# Fitting a nanobody to the loops and helices of a bacterial carrier domain

How does a binder grip a surface where exposed backbone and polar side chains sit right beside greasy ones? It has to cover the hydrophobic parts without stranding polar groups that would otherwise bond to water. That is the problem posed by this site on a bacterial carrier domain-containing protein.

The target sequence: MTTMETLNGIFQMVFDDDDIRIERKMTANDIEGWDSLSHVNLITAVESKFKIRFTQKELLTLKNVGDLLDHIERKIA

The starting nanobody: EVQVVESGGGLVQPGGSLRLSCAASGFSFSTYLFAIGWYRQAPGNQHERVAIIFSAFGTNYPDSVKGRFTISRDNAKNTGYLQMNSLKSEDTAVYYCAAILLGGSPVTYWGQGTQVTVSS

The two are predicted to dock like this:
Amino acid sequence: MTTMETLNGIFQMVFDDDDIRIERKMTANDIEGWDSLSHVNLITAVESKFKIRFTQKELLTLKNVGDLLDHIERKIA
Amino acid sequence: EVQVVESGGGLVQPGGSLRLSCAASGFSFSTYLFAIGWYRQAPGNQHERVAIIFSAFGTNYPDSVKGRFTISRDNAKNTGYLQMNSLKSEDTAVYYCAAILLGGSPVTYWGQGTQVTVSS
Repeated sequence: MTTMETLNGIFQMVFDDDDIRIERKMTANDIEGWDSLSHVNLITAVESKFKIRFTQKELLTLKNVGDLLDHIERKIA
Repeated sequence: EVQVVESGGGLVQPGGSLRLSCAASGFSFSTYLFAIGWYRQAPGNQHERVAIIFSAFGTNYPDSVKGRFTISRDNAKNTGYLQMNSLKSEDTAVYYCAAILLGGSPVTYWGQGTQVTVSS
């Protein structure tokens, strides 16, 4: 599975919505019910699935799903 | 110590506008303001989130206020703002700011609330 496909599965699980299809430009505005808890749950699931860790500064500067994907790919490379 | 202070509440006519401010202070340099949320509670109701803004990851609103309320933040001042337009009587509530800080595990700090009353 691609990194994008794996990340989409994480989104579907965290937001409990199998119809989610992530796109690089998406932000918190694009998924209904996105709040601080779901954001933290998303980051935790990403760290667990990919066996990576984000710094706090990285988390504060993530701008969209594409930026999240790019950071994941840098850390697993 | 961390402090969260809301301001800007008051009495406004239906269709009017009001701007709330939320200032967060007193946290260490290694702690970051991750998100600012606005919540409201009317008598007899559970509290409802009406807006959240992340440091860079955008915003989210429930349908009840979408298009009427706009959240923004000034990261240099650790201050959030809620612009409320086209106010309705059902918007009457005590509005609370939540500051979500990262310095390890996320921690939420609440203000004491500011009353917004929409009445003719």

All structures and binding effects here are computer predictions, not laboratory measurements. Residues are numbered sequentially along each chain, without an antibody numbering scheme. Each design edits the template, meaning the best nanobody so far, whose three binding loops are CDR1, CDR2 and CDR3.

## CDR2 and its neighbors

We begin with F54S and N60V in CDR2. F54 lies against target A28, W34, D35, S36 and H39, while N60 touches target W34 and hydrogen-bonds to the backbone of target A28 and I31. The calculation strongly disfavors the pair. No reliable binding pose emerges, plausibly because serine covers far less surface than a ring and valine's side chain cannot form hydrogen bonds.

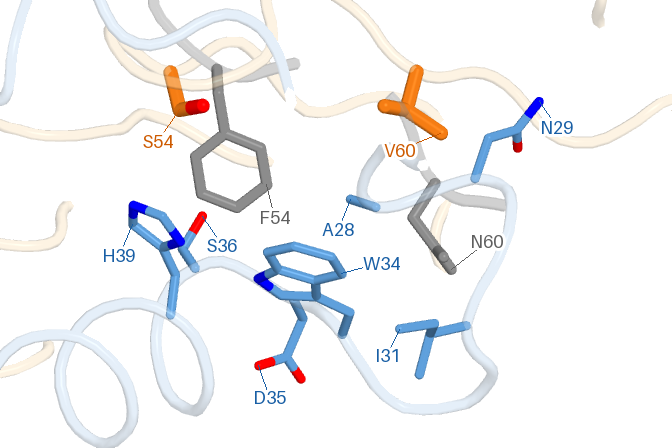
F54S and N60V near target A28, I31, W34 and H39, with old side chains gray, new ones orange and target residues blue. Only one of the repeated predictions is pictured each time, with dashes for its possible hydrogen bonds; the text follows the consensus of the predictions, so the two can differ.

Y32L changes a CDR1 residue resting on target L60, and T59A changes a CDR2 residue whose backbone bonds to that of target N29. This design is far inferior by the score, and its placement is uncertain. Alanine can make the same backbone bond, so the cause may be altered loop shape or the missing tyrosine ring.

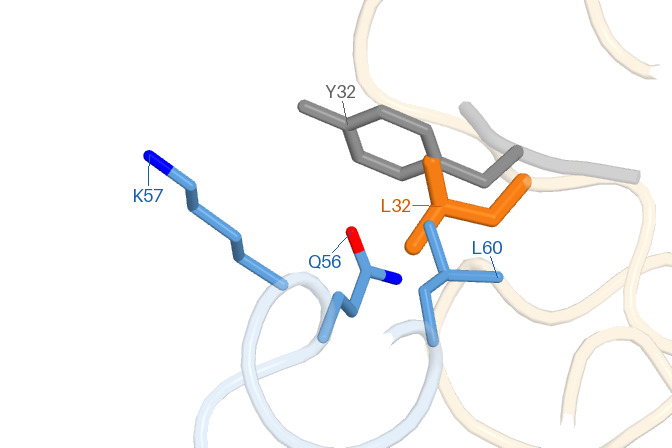
Y32L beside target Q56, K57 and L60.

Next come I52N and G104N. I52 in CDR2 leans on target D35 and S36, while G104 in CDR3 only grazes target Q56. Together the edits are expected to hurt badly. There is no dependable complex to inspect, but asparagine may be too polar for position 52, or CDR3 may be sensitive to what replaces its glycine.

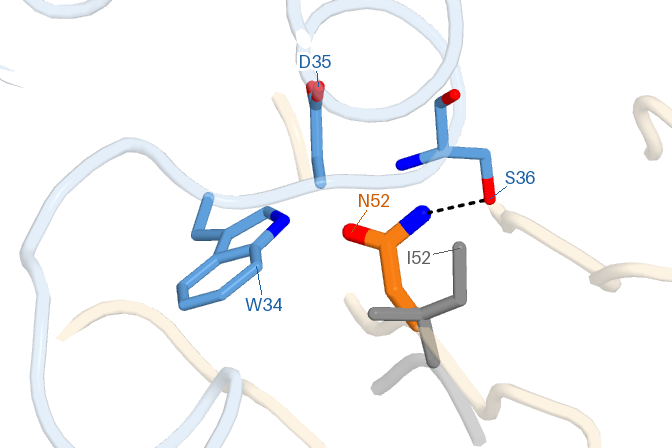
I52N next to target W34, D35 and S36.

F54T and N60M replace the ring lying across target W34 and H39 and the amide bonded to target A28 and I31. The result falls far below the template by the score, with no settled pose. As with serine and valine, the new side chains probably supply neither a broad face nor suitable hydrogen bonds.

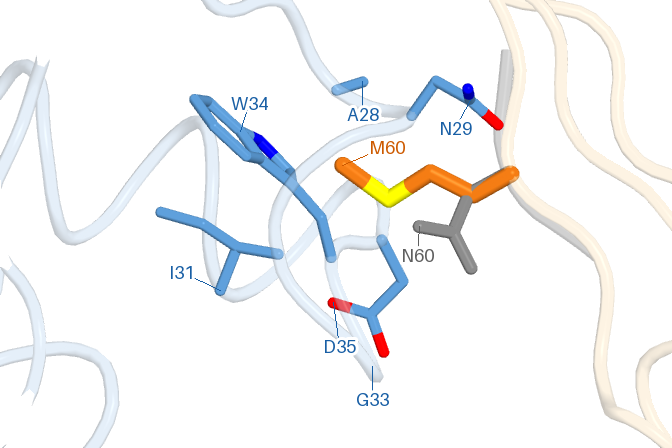
N60M, laid onto the earlier design's pose, near target A28, I31 and W34.

## Around target S36 and H39

I100T and V107T both lie in CDR3, where I100 brushes target S36 and V107 has no lasting contact with the target. The calculation favors this design, and it becomes the template. T100 now hydrogen-bonds to target S36, while T107 still has no steady partner. Threonine keeps a branched shape and adds a hydroxyl suited to a neighboring serine. That bond is the likeliest explanation, though the edits are not tested separately.

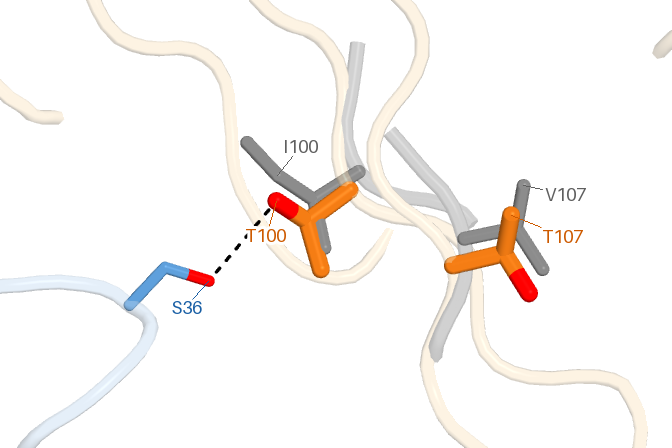
I100T and V107T, shown with target S36.

I52L rearranges the side chain against target D35 and S36, and N60S shortens the one reaching the backbone of target A28 and I31. Mild as they look, these edits are expected to hurt greatly. The nanobody no longer docks convincingly. Serine may be too short to bridge the gap, or leucine may branch in an awkward place.

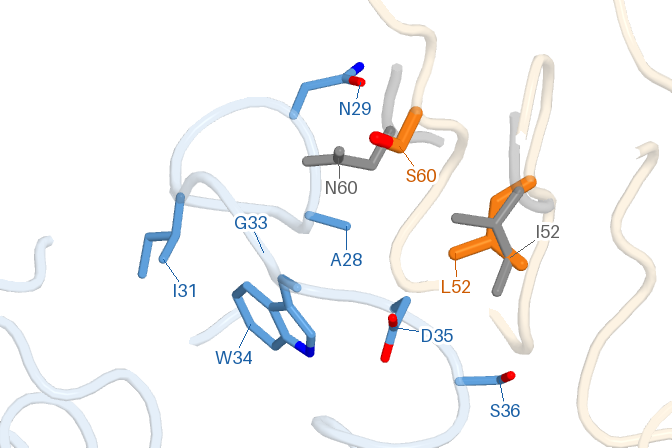
N60S and I52L among target A28, I31, D35 and S36.

F34L replaces a CDR1 ring touching target H39 and L60. It comes with G104T, at the glycine that skims target Q56. The design is superior by the score, so both edits join the template. L34 keeps the same two partners, and T104 makes no consistent contact. Leucine may fit the space more comfortably, or threonine may steady CDR3, but the contacts do not explain the gain.

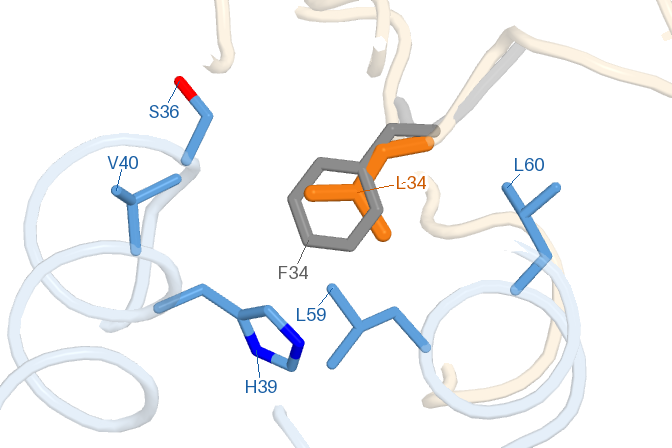
F34L facing target H39, V40, L59 and L60.

F54L trims the ring that spans target A28, W34 and H39, while T100I removes the hydroxyl bonded to target S36. The combination is heavily disfavored by the calculation and yields no trustworthy pose. Since both old side chains touch target S36, the edits may weaken the same patch from two sides.

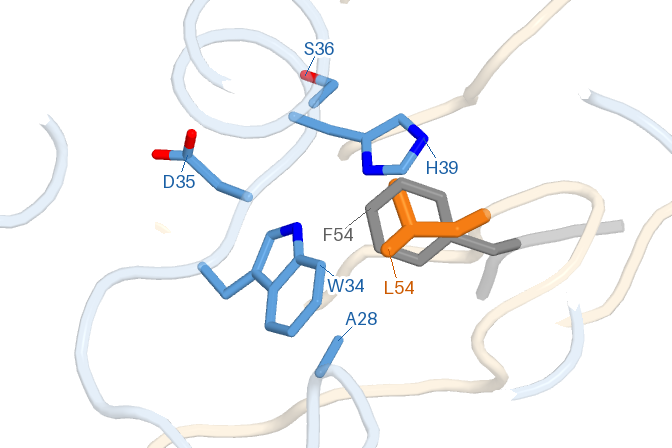
F54L against target A28, W34, D35, S36 and H39.

## Along the target's L59 to V65 stretch

A56Y enlarges a CDR2 residue beside target T61 and K63, and L102I reshapes a CDR3 residue lying on target Q56, L59 and L60. By the score, this design is much inferior. Both new residues keep those partners, but binder L34 loses target H39 and binder S55 stops resting on target L60. Meanwhile, binder Y32 and R49 pick up target L60 and G33, respectively. The changed shapes may nudge the whole nanobody into a poorer fit.

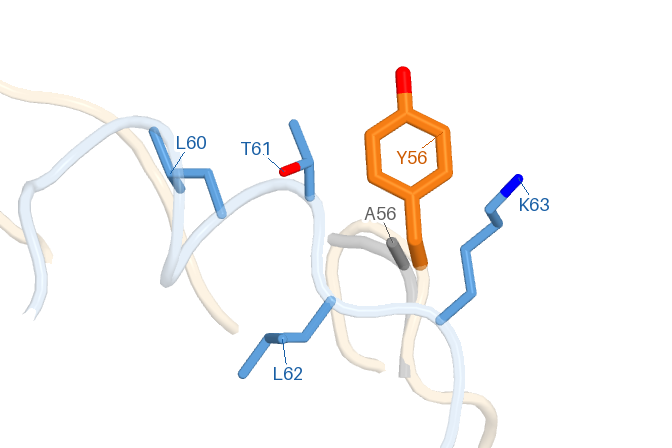
A56Y alongside target L60, T61, L62 and K63.

S55V and F57W alter the tip of CDR2. S55 hydrogen-bonds to the backbone of target L60, and F57 nestles among target T27, A28, W34, H39 and L62 through V65. The pair is expected to hurt substantially. V55 loses the hydrogen bond and hardly reaches target L60. W57 keeps its backbone bond to target A28 and reaches target L68, but no longer packs against A28, and binder A56 parts from target T61. The lost bond and bulkier ring could each unsettle the loop.

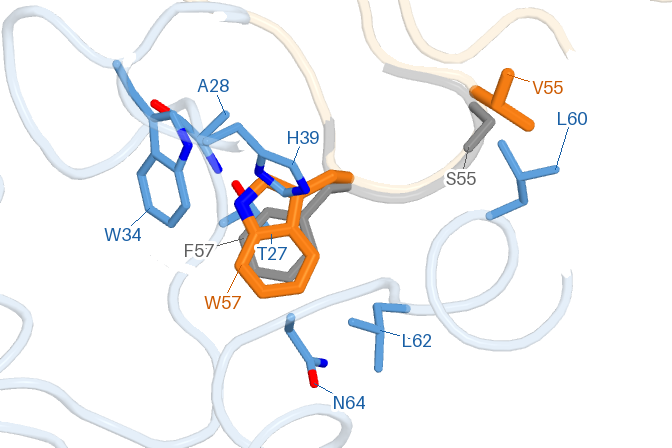
F57W and S55V near target A28, W34, H39, L60 and L62.

## The center of the interface and its rim

L34Y puts a ring where leucine meets target H39 and L60, while F54L takes one away from the patch around target W34 and H39. The calculation disfavors the exchange by a wide margin. Y34 touches target H39 and V40, leaving L60, and binder A56 loses target K63. L54 retains all of phenylalanine's partners, a reminder that having the same neighbors need not mean fitting them equally well.

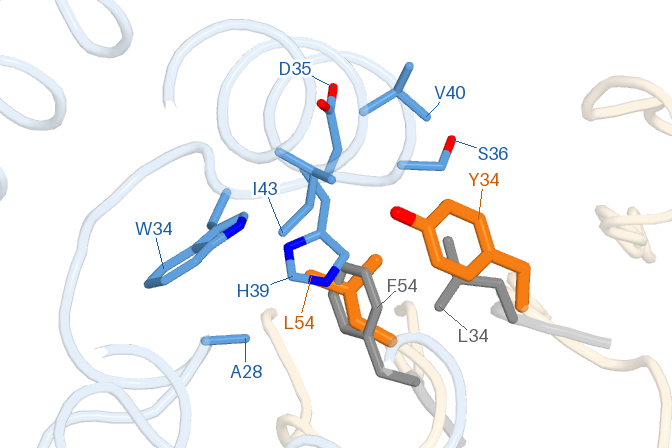
F54L and L34Y with target W34, H39, V40 and I43.

I52Y adds bulk beside target D35 and S36, and L102K puts a charge where leucine covers target Q56, L59 and L60. This nanobody is far inferior by the score, with no credible docking arrangement. Tyrosine may crowd its site, and lysine seems a poor match for two leucines.

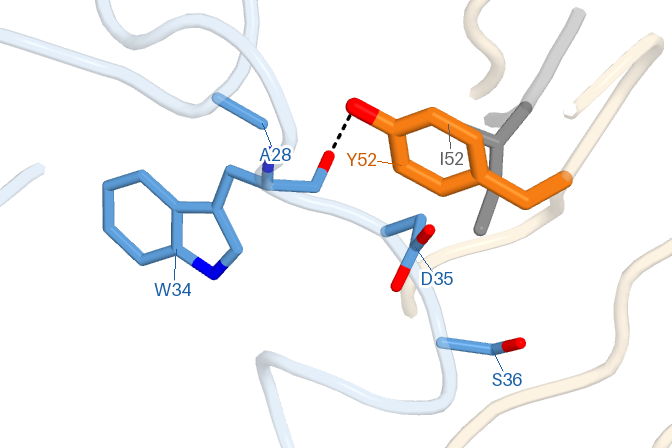
I52Y close to target A28, W34, D35 and S36.

N60I and G103Y change two hydrogen-bonding residues: N60 bonds to the backbone of target A28 and I31, and G103 uses its own backbone to bond to target Q56. The edits are expected to hurt severely, and the pose is unresolved. Isoleucine cannot stand in for an amide, while tyrosine may prevent a CDR3 turn that glycine allows.

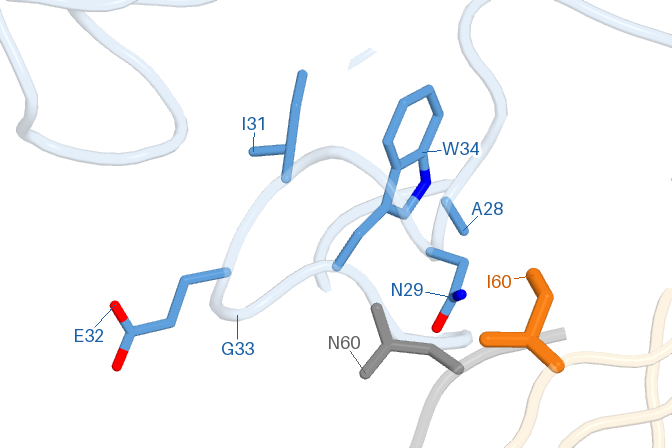
N60I by target A28, N29, I31 and W34.

F57Y adds a hydroxyl to the ring tucked between target W34, H39 and L62, and G58P stiffens its neighbor, which lightly touches target A28. The calculation strongly disfavors the design and cannot place it reliably. The hydroxyl may lack room or a partner, and proline could distort the backbone that pairs with target A28 and N29.

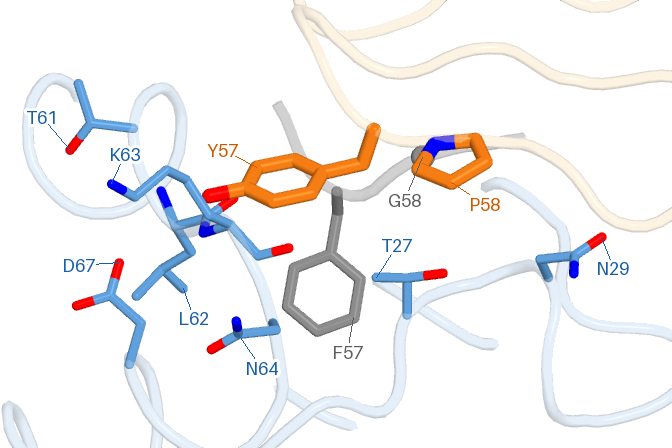
F57Y and G58P, laid onto the earlier design's pose, near target T27, N29, L62 and N64.

T100I and T104G restore two starting residues in CDR3. T100 hydrogen-bonds to target S36, whereas T104 has no regular partner. The reversal is much inferior by the score. I100 still touches target S36 but cannot bond to it, and G104 just grazes target Q56. Binder F54 loses target D35 and S36, and binder L34 loses target H39, although binder Y32 and R49 gain contacts. One or both threonines therefore seem to help seat the other loops.

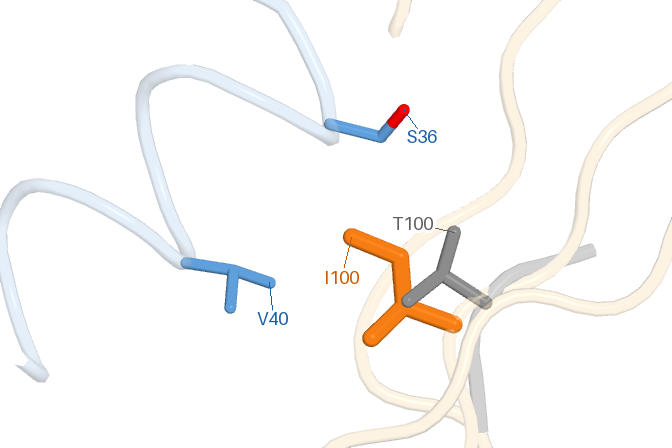
T100I beside target S36 and V40.

F54Y extends the ring lying over target W34, D35 and H39, and S55Y replaces the small residue bonded to the backbone of target L60. These edits are expected to hurt a great deal. No clear pose remains, perhaps because this closely fitted part of CDR2 cannot take the extra bulk.

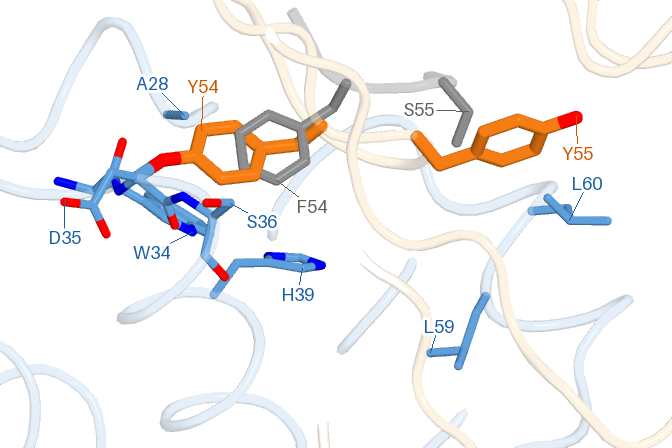
F54Y and S55Y amid target W34, D35, H39, L59 and L60.

## What this surface wants

The best design carries F34L, I100T, G104T and V107T. It is far superior to the starting nanobody by the score, and its interface is predicted with confidence.

Its sequence: EVQVVESGGGLVQPGGSLRLSCAASGFSFSTYLLAIGWYRQAPGNQHERVAIIFSAFGTNYPDSVKGRFTISRDNAKNTGYLQMNSLKSEDTAVYYCAATLLGTSPTTYWGQGTQVTVSS

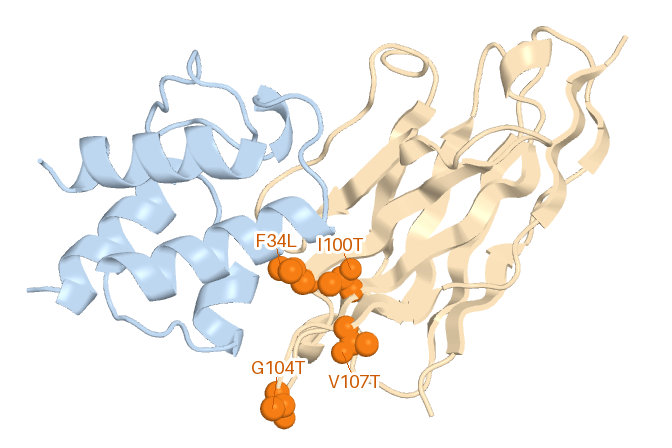
The whole final complex, with the target pale blue, the binder pale orange and side chains that differ from the start as orange spheres.

The predictions favor leaving CDR2 to carry the interface. Binder F54 and F57 spread aromatic surface around target A28, W34 and H39, flanked by the branched I52 and the small A56. Hydrogen bonds to the target's backbone come from the polar S55 and N60 and from the main chain of F57 and T59.

Around that core, the calculation favors leucine at binder position 34, against target H39 and L60, and at 102, against target L59 and L60. It also favors a small hydroxyl-bearing side chain at 100, facing target S36, with G103 kept beside target Q56. Threonines at 104 and 107 belong to the preferred combination, though their separate contributions are unknown.

The predictions argue against resizing the CDR2 rings, replacing the amide of N60, or pushing bulk into the small residues nearby. Every design that edits CDR2 is strongly disfavored, although paired edits leave individual blame uncertain. What they favor is an intact CDR2 with modest adjustments of size and polarity in CDR1 and CDR3.